Mutating a minibinder against a Mycobacteroides NlpC/P60 protein

Target, an NlpC/P60 domain-containing protein or possibly one domain of it: MASIGNELRRVANELIARGTPFAHGGGGIEGPSRGVVDGGSPADRAGDYLKEGFDAGSLAQYVIHKVFGVKIPRTTFEQRRFGTIVAGPDAGDLVYPAAYGGGYATVFLGDGTVLAATRSGELIRTEPFTPVPTNEYVRVVNR

Starting binder: SDFDYYLEYLVPQIAHSILVIAIERGLDKDATVEQLKIIFKEFGLKDPDRRANKLAKSVEEKLQ

Backbone model:
């Protein structure tokens, strides 16, 4: 029937069509939820604690659970250690740009795009995949 | 600048991850919060004690 990439893109498109926002500390395997409150961050100033959304870690958590039925750890730091480093991404792999030291990741969709929850004030979106030599690719579902 | 953006966004994100991991591993919450206060002070964030306590409460509530 559908490939893994088609399933991932369907889930991504549903989130985008709903206008799902970034929310720092929000989201999980059940879906979007309100962000956390810390009383002074850019996330608080953007009202993330009132938005029903995801951050990068929970977006990966939701998408991987929805498509593969696997629960991965909550944070991008934990996800990086949970998975296996691979040479190049396949659909469902996590893409870690070197500049963020493990604190940010996107989900590779298999068609040269990634699904991204980037920062407060923005919506979850797809972006072109950029194969930079310093990227790290992490496979979180063994097949 | 890119540097200011990274500090402004990365410090709270790292603090959130520290709290998640500490709660998952059953580490001492009060000790974790004290370390976050130190980190917030070192980065010059306003109201470091209040912010650390508030973030810890918010993260704990979401993980229950």
């Amino acid at each position: 029937m559908a490939s893994i990439g088609n399933e991932l893109r369907r889930v991504a498109n549903e989130l985008i069509a709903r206008g799902t926002p970034f929310a720092h500390g929000g989201g999980g395997i059940e879906g979007p939820s309100r962000g956390v409150v810390d009383g002074g961050s850019p996330a608080d100033r953007a009202g993330d604690y009132l938005k029903e959304g995801f951050d990068a870690g929970s977006l990966a958590q939701y998408v991987i659970h929805k498509v593969f039925g696997v629960k991965i750890p909550r944070t991008t730091f934990e996800q990086r250690r949970f998975g296996t480093i691979v040479a190049g991404p396949d659909a469902g792999d996590l893409v870690y740009p070197a500049a963020y030291g493990g604190g940010y990741a996107t989900v590779f969709l298999g068609d040269g795009t990634v699904l991204a929850a980037t920062r407060s004030g923005e919506l979850i979106r797809t972006e072109p995949f950029t194969p930079v030599p310093t990227n790290e690719y992490v496979r979180v579902v063994n097949r | 600048s890119d540097f200011d953006y990274y500090l402004e966004y990365l410090v709270p994100q790292i603090a959130h991850s520290i709290l998640v991991i500490a709660i998952e591993r059953g580490l001492d919450k009060d000790a974790t919060v004290e370390q976050l206060k130190i980190i917030f002070k070192e980065f010059g964030l306003k109201d470091p004690d209040r912010r650390a306590n508030k973030l810890a409460k918010s993260v704990e509530e979401k993980l229950q």

The binder's first helix runs past target Pro42, His24 and Phe77, while its third helix meets the target loop from Ser33 to Gly40. All structures and binding effects here are computed, not measured, and may be mistaken. Mutations are always in the binder, and each candidate is built on and compared with the current lead, initially the starting design.

Binder Glu8 touches target Pro42 and forms a salt bridge with Arg45, while binder Leu55 rests on target Val36 and Asp38. What do E8D and L55V do?

Prediction: A large loss, with no reliable pose. Both side chains get shorter and may no longer reach their partners.

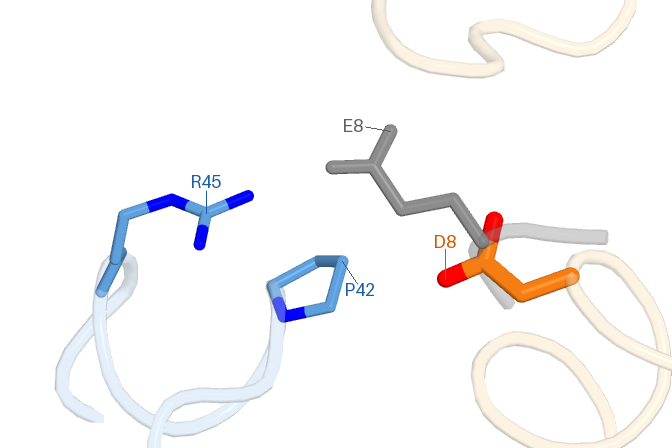
E8D near target Pro42 and Arg45, with the old side chain gray, the new one orange and target residues blue. Dashes in these pictures mark polar contacts in a single prediction; a bond that most other predictions lack is treated as absent in the text.

Binder Val20 lies against target Arg74 and Thr75. How does V20Y fare with L55H, which replaces the leucine beside target Val36?

Prediction: Strongly disfavored, and the binder's placement is uncertain. Rigid, partly polar rings may fit poorly where aliphatic side chains sat.

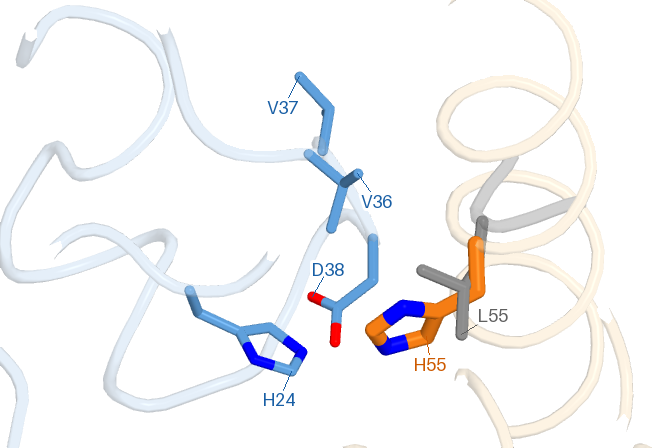
L55H overlaid near target Val36 and Asp38.

Next to that valine, binder Ile21 contacts target Glu78. What follows from V20I and I21P?

Prediction: Affinity is much lower. Ile20 only grazes target Arg74, and Pro21 has no lasting partner. Binder Lys54 picks up target Gly39, but the first helix loses contacts with Ser41, Pro42 and Arg45, suggesting that proline distorts it.

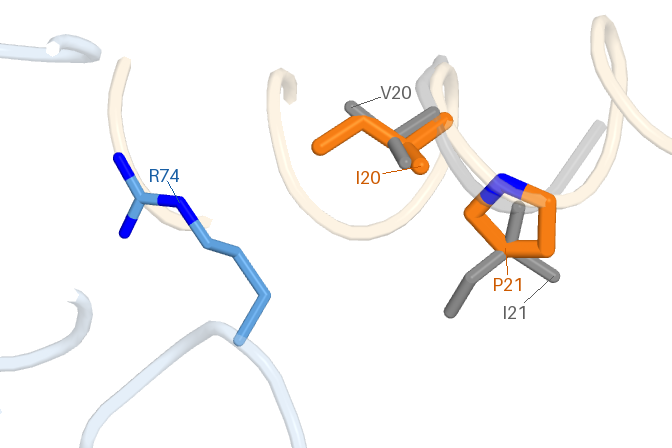
V20I and I21P near target Arg74, with the old binder overlaid.

Binder Arg50 hydrogen-bonds to the backbone of target Gly39, and binder Lys62 to target Ser33 and the Arg34 backbone. What about R50A with K62E?

Prediction: A large loss, without a dependable pose. Neither new side chain can normally donate a hydrogen bond, which may leave the target loop untethered.

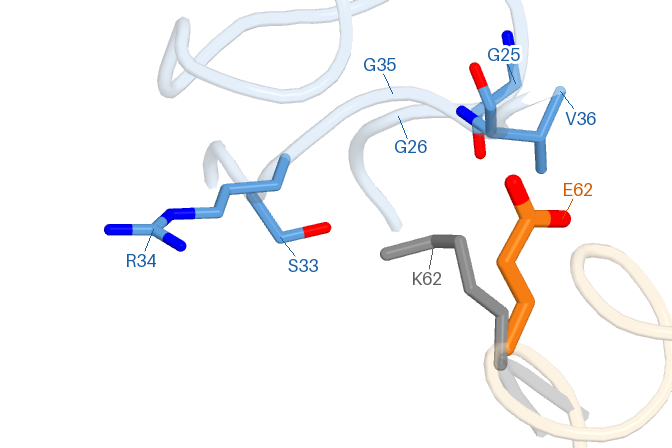
K62E overlaid near target Ser33 and Arg34.

Binder Arg51 pairs with target Asp38 and lies over Gly39 and Gly40. Binder Ser58 touches target Val36 and Val37, hydrogen-bonding to the latter's backbone. How do R51K and S58K compare?

Prediction: The calculation strongly disfavors them and settles on no pose. Lysine keeps the charge at 51, but may be too long for the serine's place.

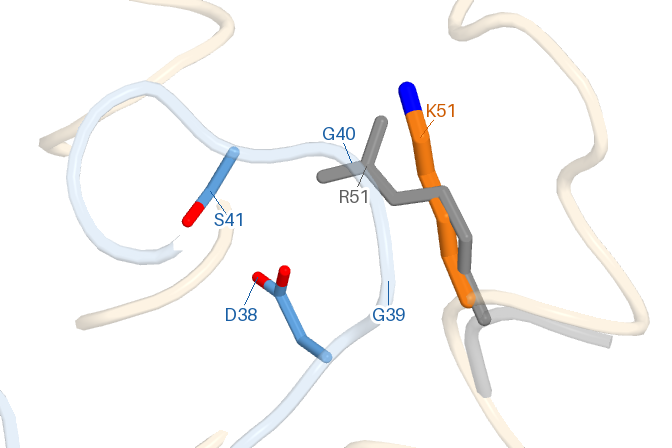
R51K overlaid near target Asp38 and Gly39.

Binder Tyr9 leans on target Pro42. What happens when Y9I accompanies R51Y, replacing the partner of target Asp38?

Prediction: Affinity falls steeply, and no clear arrangement emerges. Losing the ring at 9, the charge at 51 or both could be responsible.

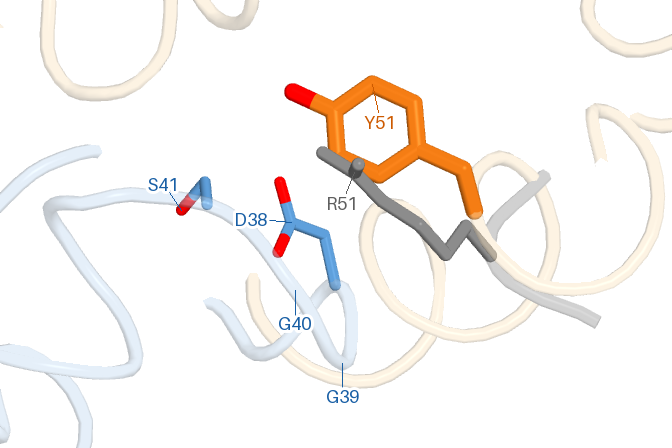
R51Y overlaid near target Asp38 and Gly40.

Target Glu78 touches binder Ile21 and sits near the like charge of binder Glu24. What is the effect of I21V and E24F?

Prediction: A large loss, with the pose unresolved. Any relief from repulsion may be outweighed by a smaller side chain at 21 or a greasy ring beside a charge.

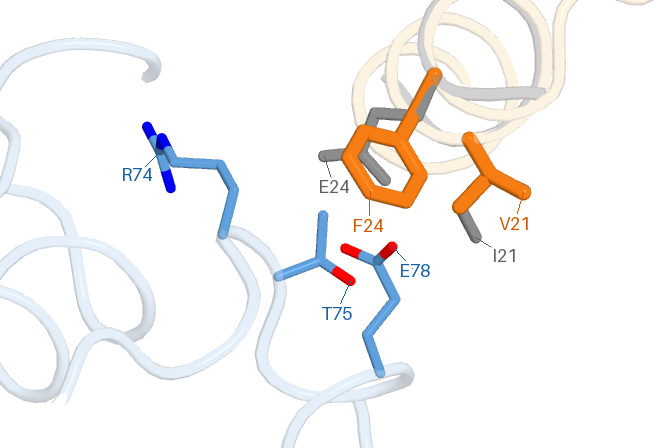
I21V and E24F overlaid near target Arg74 and Glu78.

Binder Pro12 sits against target Ser41, one turn from the Glu8 bridge to target Arg45. How are E8N and P12A received?

Prediction: They are strongly disfavored. Asn8 keeps target Pro42 but lacks the bridge, and Ala12 merely brushes His24, Asp38 and Ser41. Binder Gln13 loses its bond to the target Gly103 backbone. New contacts elsewhere, including binder Tyr9 with target Phe22, apparently cannot compensate.

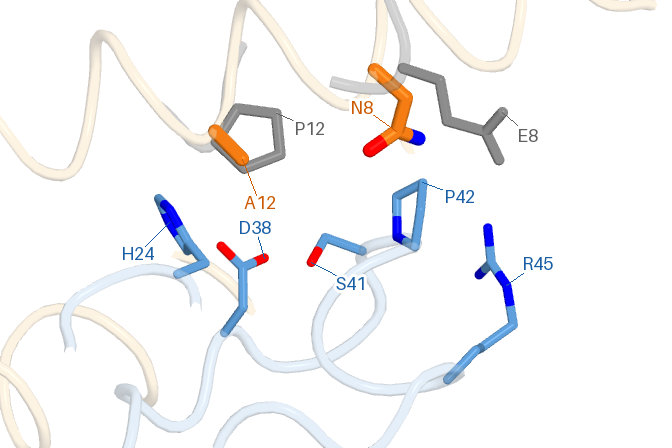
E8N and P12A near target Ser41, Pro42 and Arg45.

Binder Ser17 nestles against target Thr75 and Phe77. What comes of S17Y together with L55Q, at the contact with target Val36 and Asp38?

Prediction: Much lower affinity and no trustworthy pose. Tyrosine may crowd a small space, while glutamine offers Val36 a less hydrophobic partner.

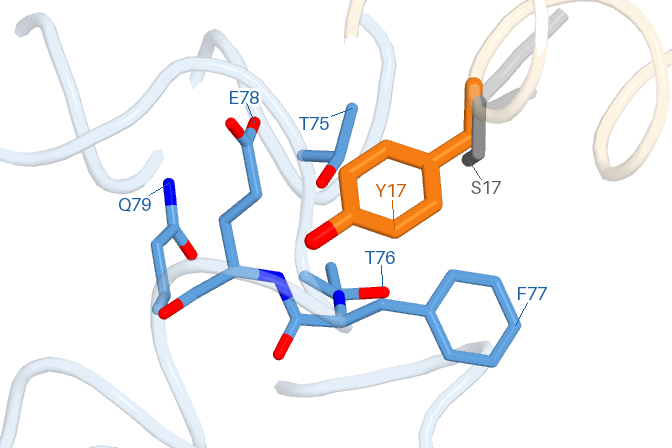
S17Y overlaid near target Thr75 and Phe77.

Binder Gln13 hydrogen-bonds to the target Gly103 backbone, and binder Val59 just skims target Val36. Where do Q13T and V59E lead?

Prediction: To a large loss, with no firm placement. Threonine may be too short for the bond, and glutamate puts charge near a nonpolar side chain.

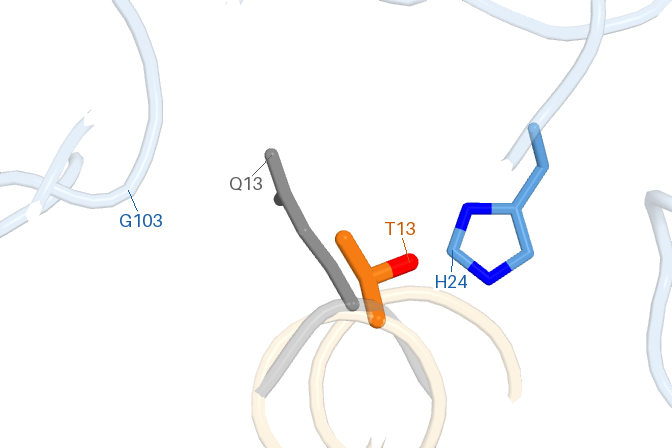
Q13T overlaid near target His24 and Gly103.

Binder Leu55 and Lys62 both hold the target loop, at Val36 and Asp38 and at Ser33 and Arg34 respectively. What do L55K and K62Y bring?

Prediction: The pair is heavily disfavored, and its pose is in doubt. Lysine could complement Asp38, but the leucine's packing and the amine's hydrogen bonds may matter more.

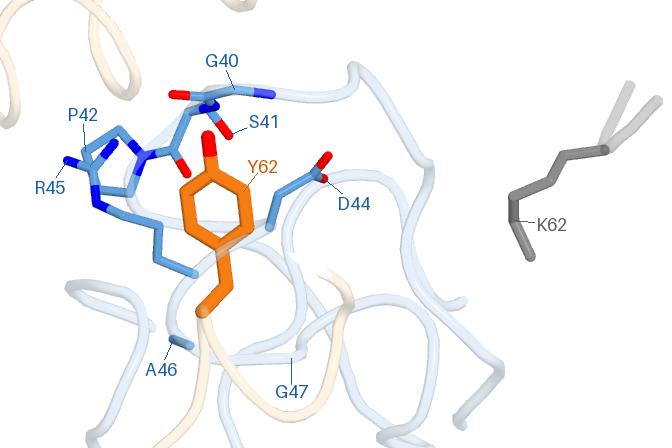
K62Y overlaid, with target Ser41, Pro42 and Arg45 drawn.

Binder Ile14 contacts target Phe77, and binder Lys54 contacts target Val37. How does the calculation treat I14W with K54V?

Prediction: A gain, making this the current lead. Trp14 stays on Phe77, while Val54 covers Val37, Asp38 and Gly39. Binder Tyr5 and Leu10 now meet target Tyr100, and binder Tyr9 meets target Arg119, although the Glu8 bridge and Gln13 bond disappear. Better nonpolar packing is a plausible cause, but neither mutation is tested alone.

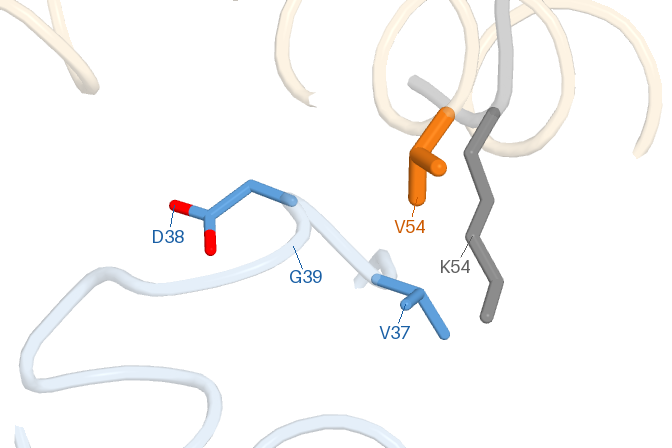
K54V near target Val37, Asp38 and Gly39.

Binder Tyr9 now touches target Pro42 and Arg119, with binder Pro12 still on target Ser41. What do Y9F and P12S change?

Prediction: Affinity is about level, so the current lead stays. Phe9 adds target Phe22, Ser12 hydrogen-bonds to target His24 and Asp38, and the Glu8 bridge returns, but binder Tyr5 leaves target Tyr100. The new polar bonds may only repay the cost of shedding water.

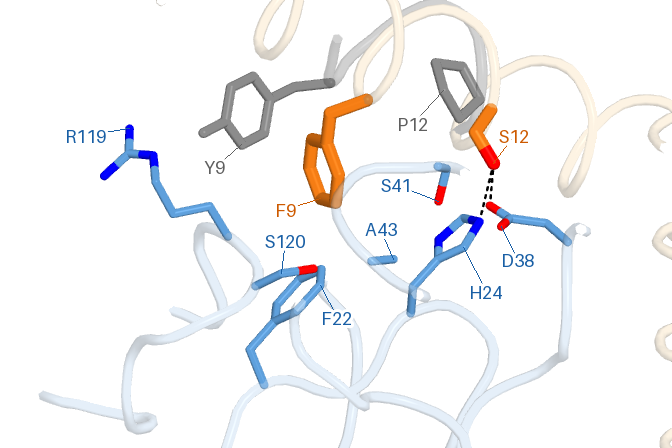
Y9F and P12S near target Phe22, His24, Asp38 and Arg119.

Binder Phe3 has no consistent target partner, while binder Tyr5 rests on target Tyr100. What results from F3P and Y5D?

Prediction: The pair is favored and joins I14W and K54V in the current lead. Neither new residue holds a steady contact, so the interface does not explain the gain. Proline and aspartate often suit the start of a helix and might stabilize it.

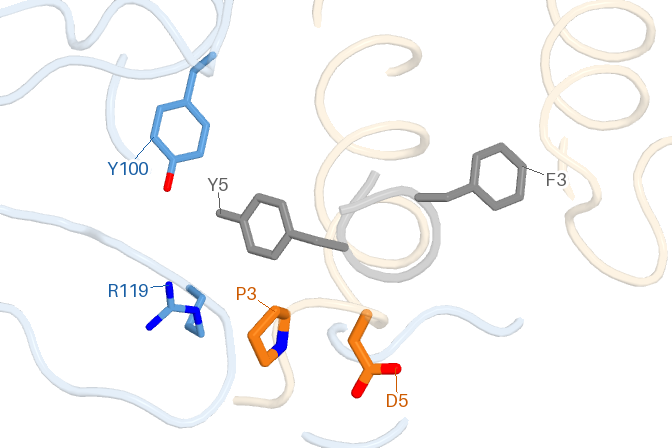
F3P and Y5D, with target Tyr100 and Arg119.

Binder Ser17 still faces target Thr75 and Phe77, while binder Arg51 now touches just target Gly39. How do S17D and R51K perform?

Prediction: A large loss, with no convincing pose. Burying a charge beside Phe77 is probably costly, though R51K appears in both this and an earlier loss and may contribute.

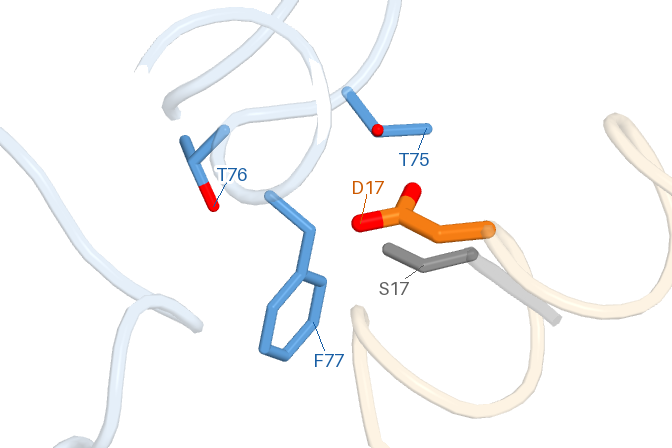
S17D overlaid near target Thr75 and Phe77.

Binder Pro12 touches target Ser41 and makes a backbone hydrogen bond to His24, while binder Arg25 has no stable partner. What about P12S with R25H?

Prediction: Affinity is lower, and the current lead stands. Ser12 makes only glancing contact, and binder Leu10 loses target Tyr100, although His25 hydrogen-bonds to target Glu78 and binder Asp5 pairs with target Arg45. Looser packing may be the cause, but P12S also belongs to an earlier neutral pair and cannot be blamed alone.

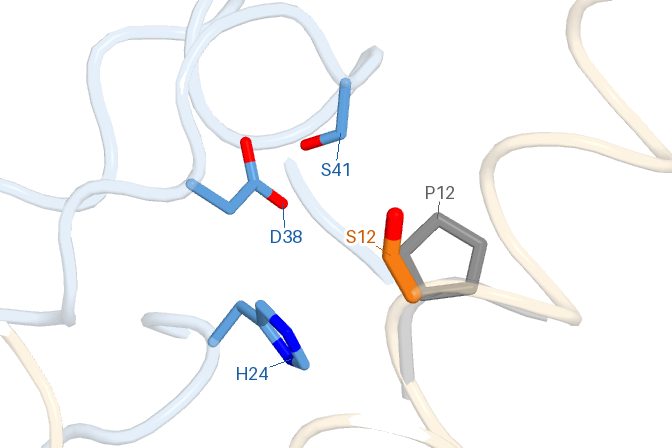
P12S near target His24, Asp38 and Ser41.

The best design carries F3P, Y5D, I14W and K54V, for a large predicted gain over the start: SDPDDYLEYLVPQWAHSILVIAIERGLDKDATVEQLKIIFKEFGLKDPDRRANVLAKSVEEKLQ

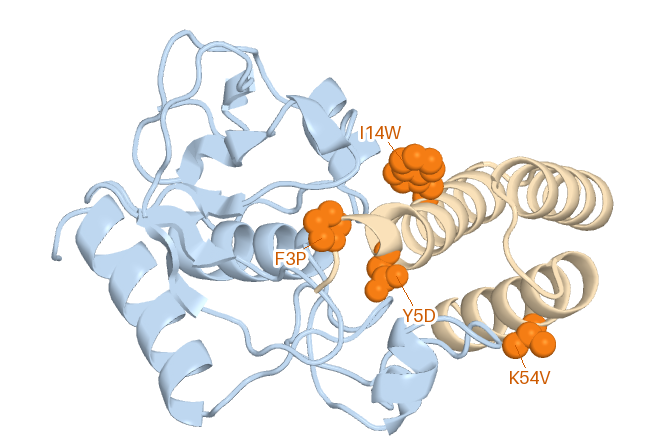
The final complex, with the target pale blue, the binder pale orange and mutated side chains as orange spheres.

Because the mutations come in pairs, preferences at single positions are inferences. On the binder's first helix, the predictions favor a large aromatic at 14 against target Phe77, a small uncharged residue at 17, and aliphatic side chains at 20 and 21 along target Arg74, Thr75 and Glu78. They retain a ring at 9 by target Pro42, Leu10 on target Tyr100, Pro12 on target Ser41 and the unvaried His16 by target His24.

On the third helix, they favor valine at 54 and leucine at 55 over target Val36 to Gly39, arginine at 51, a small serine at 58, and hydrogen-bond donors at 50 and 62 for the target loop's backbone. They argue against proline deep in the first helix, bulk or charge at 17 and 58, and shorter or polar replacements at 55. Extra polar contacts do not by themselves raise predicted affinity.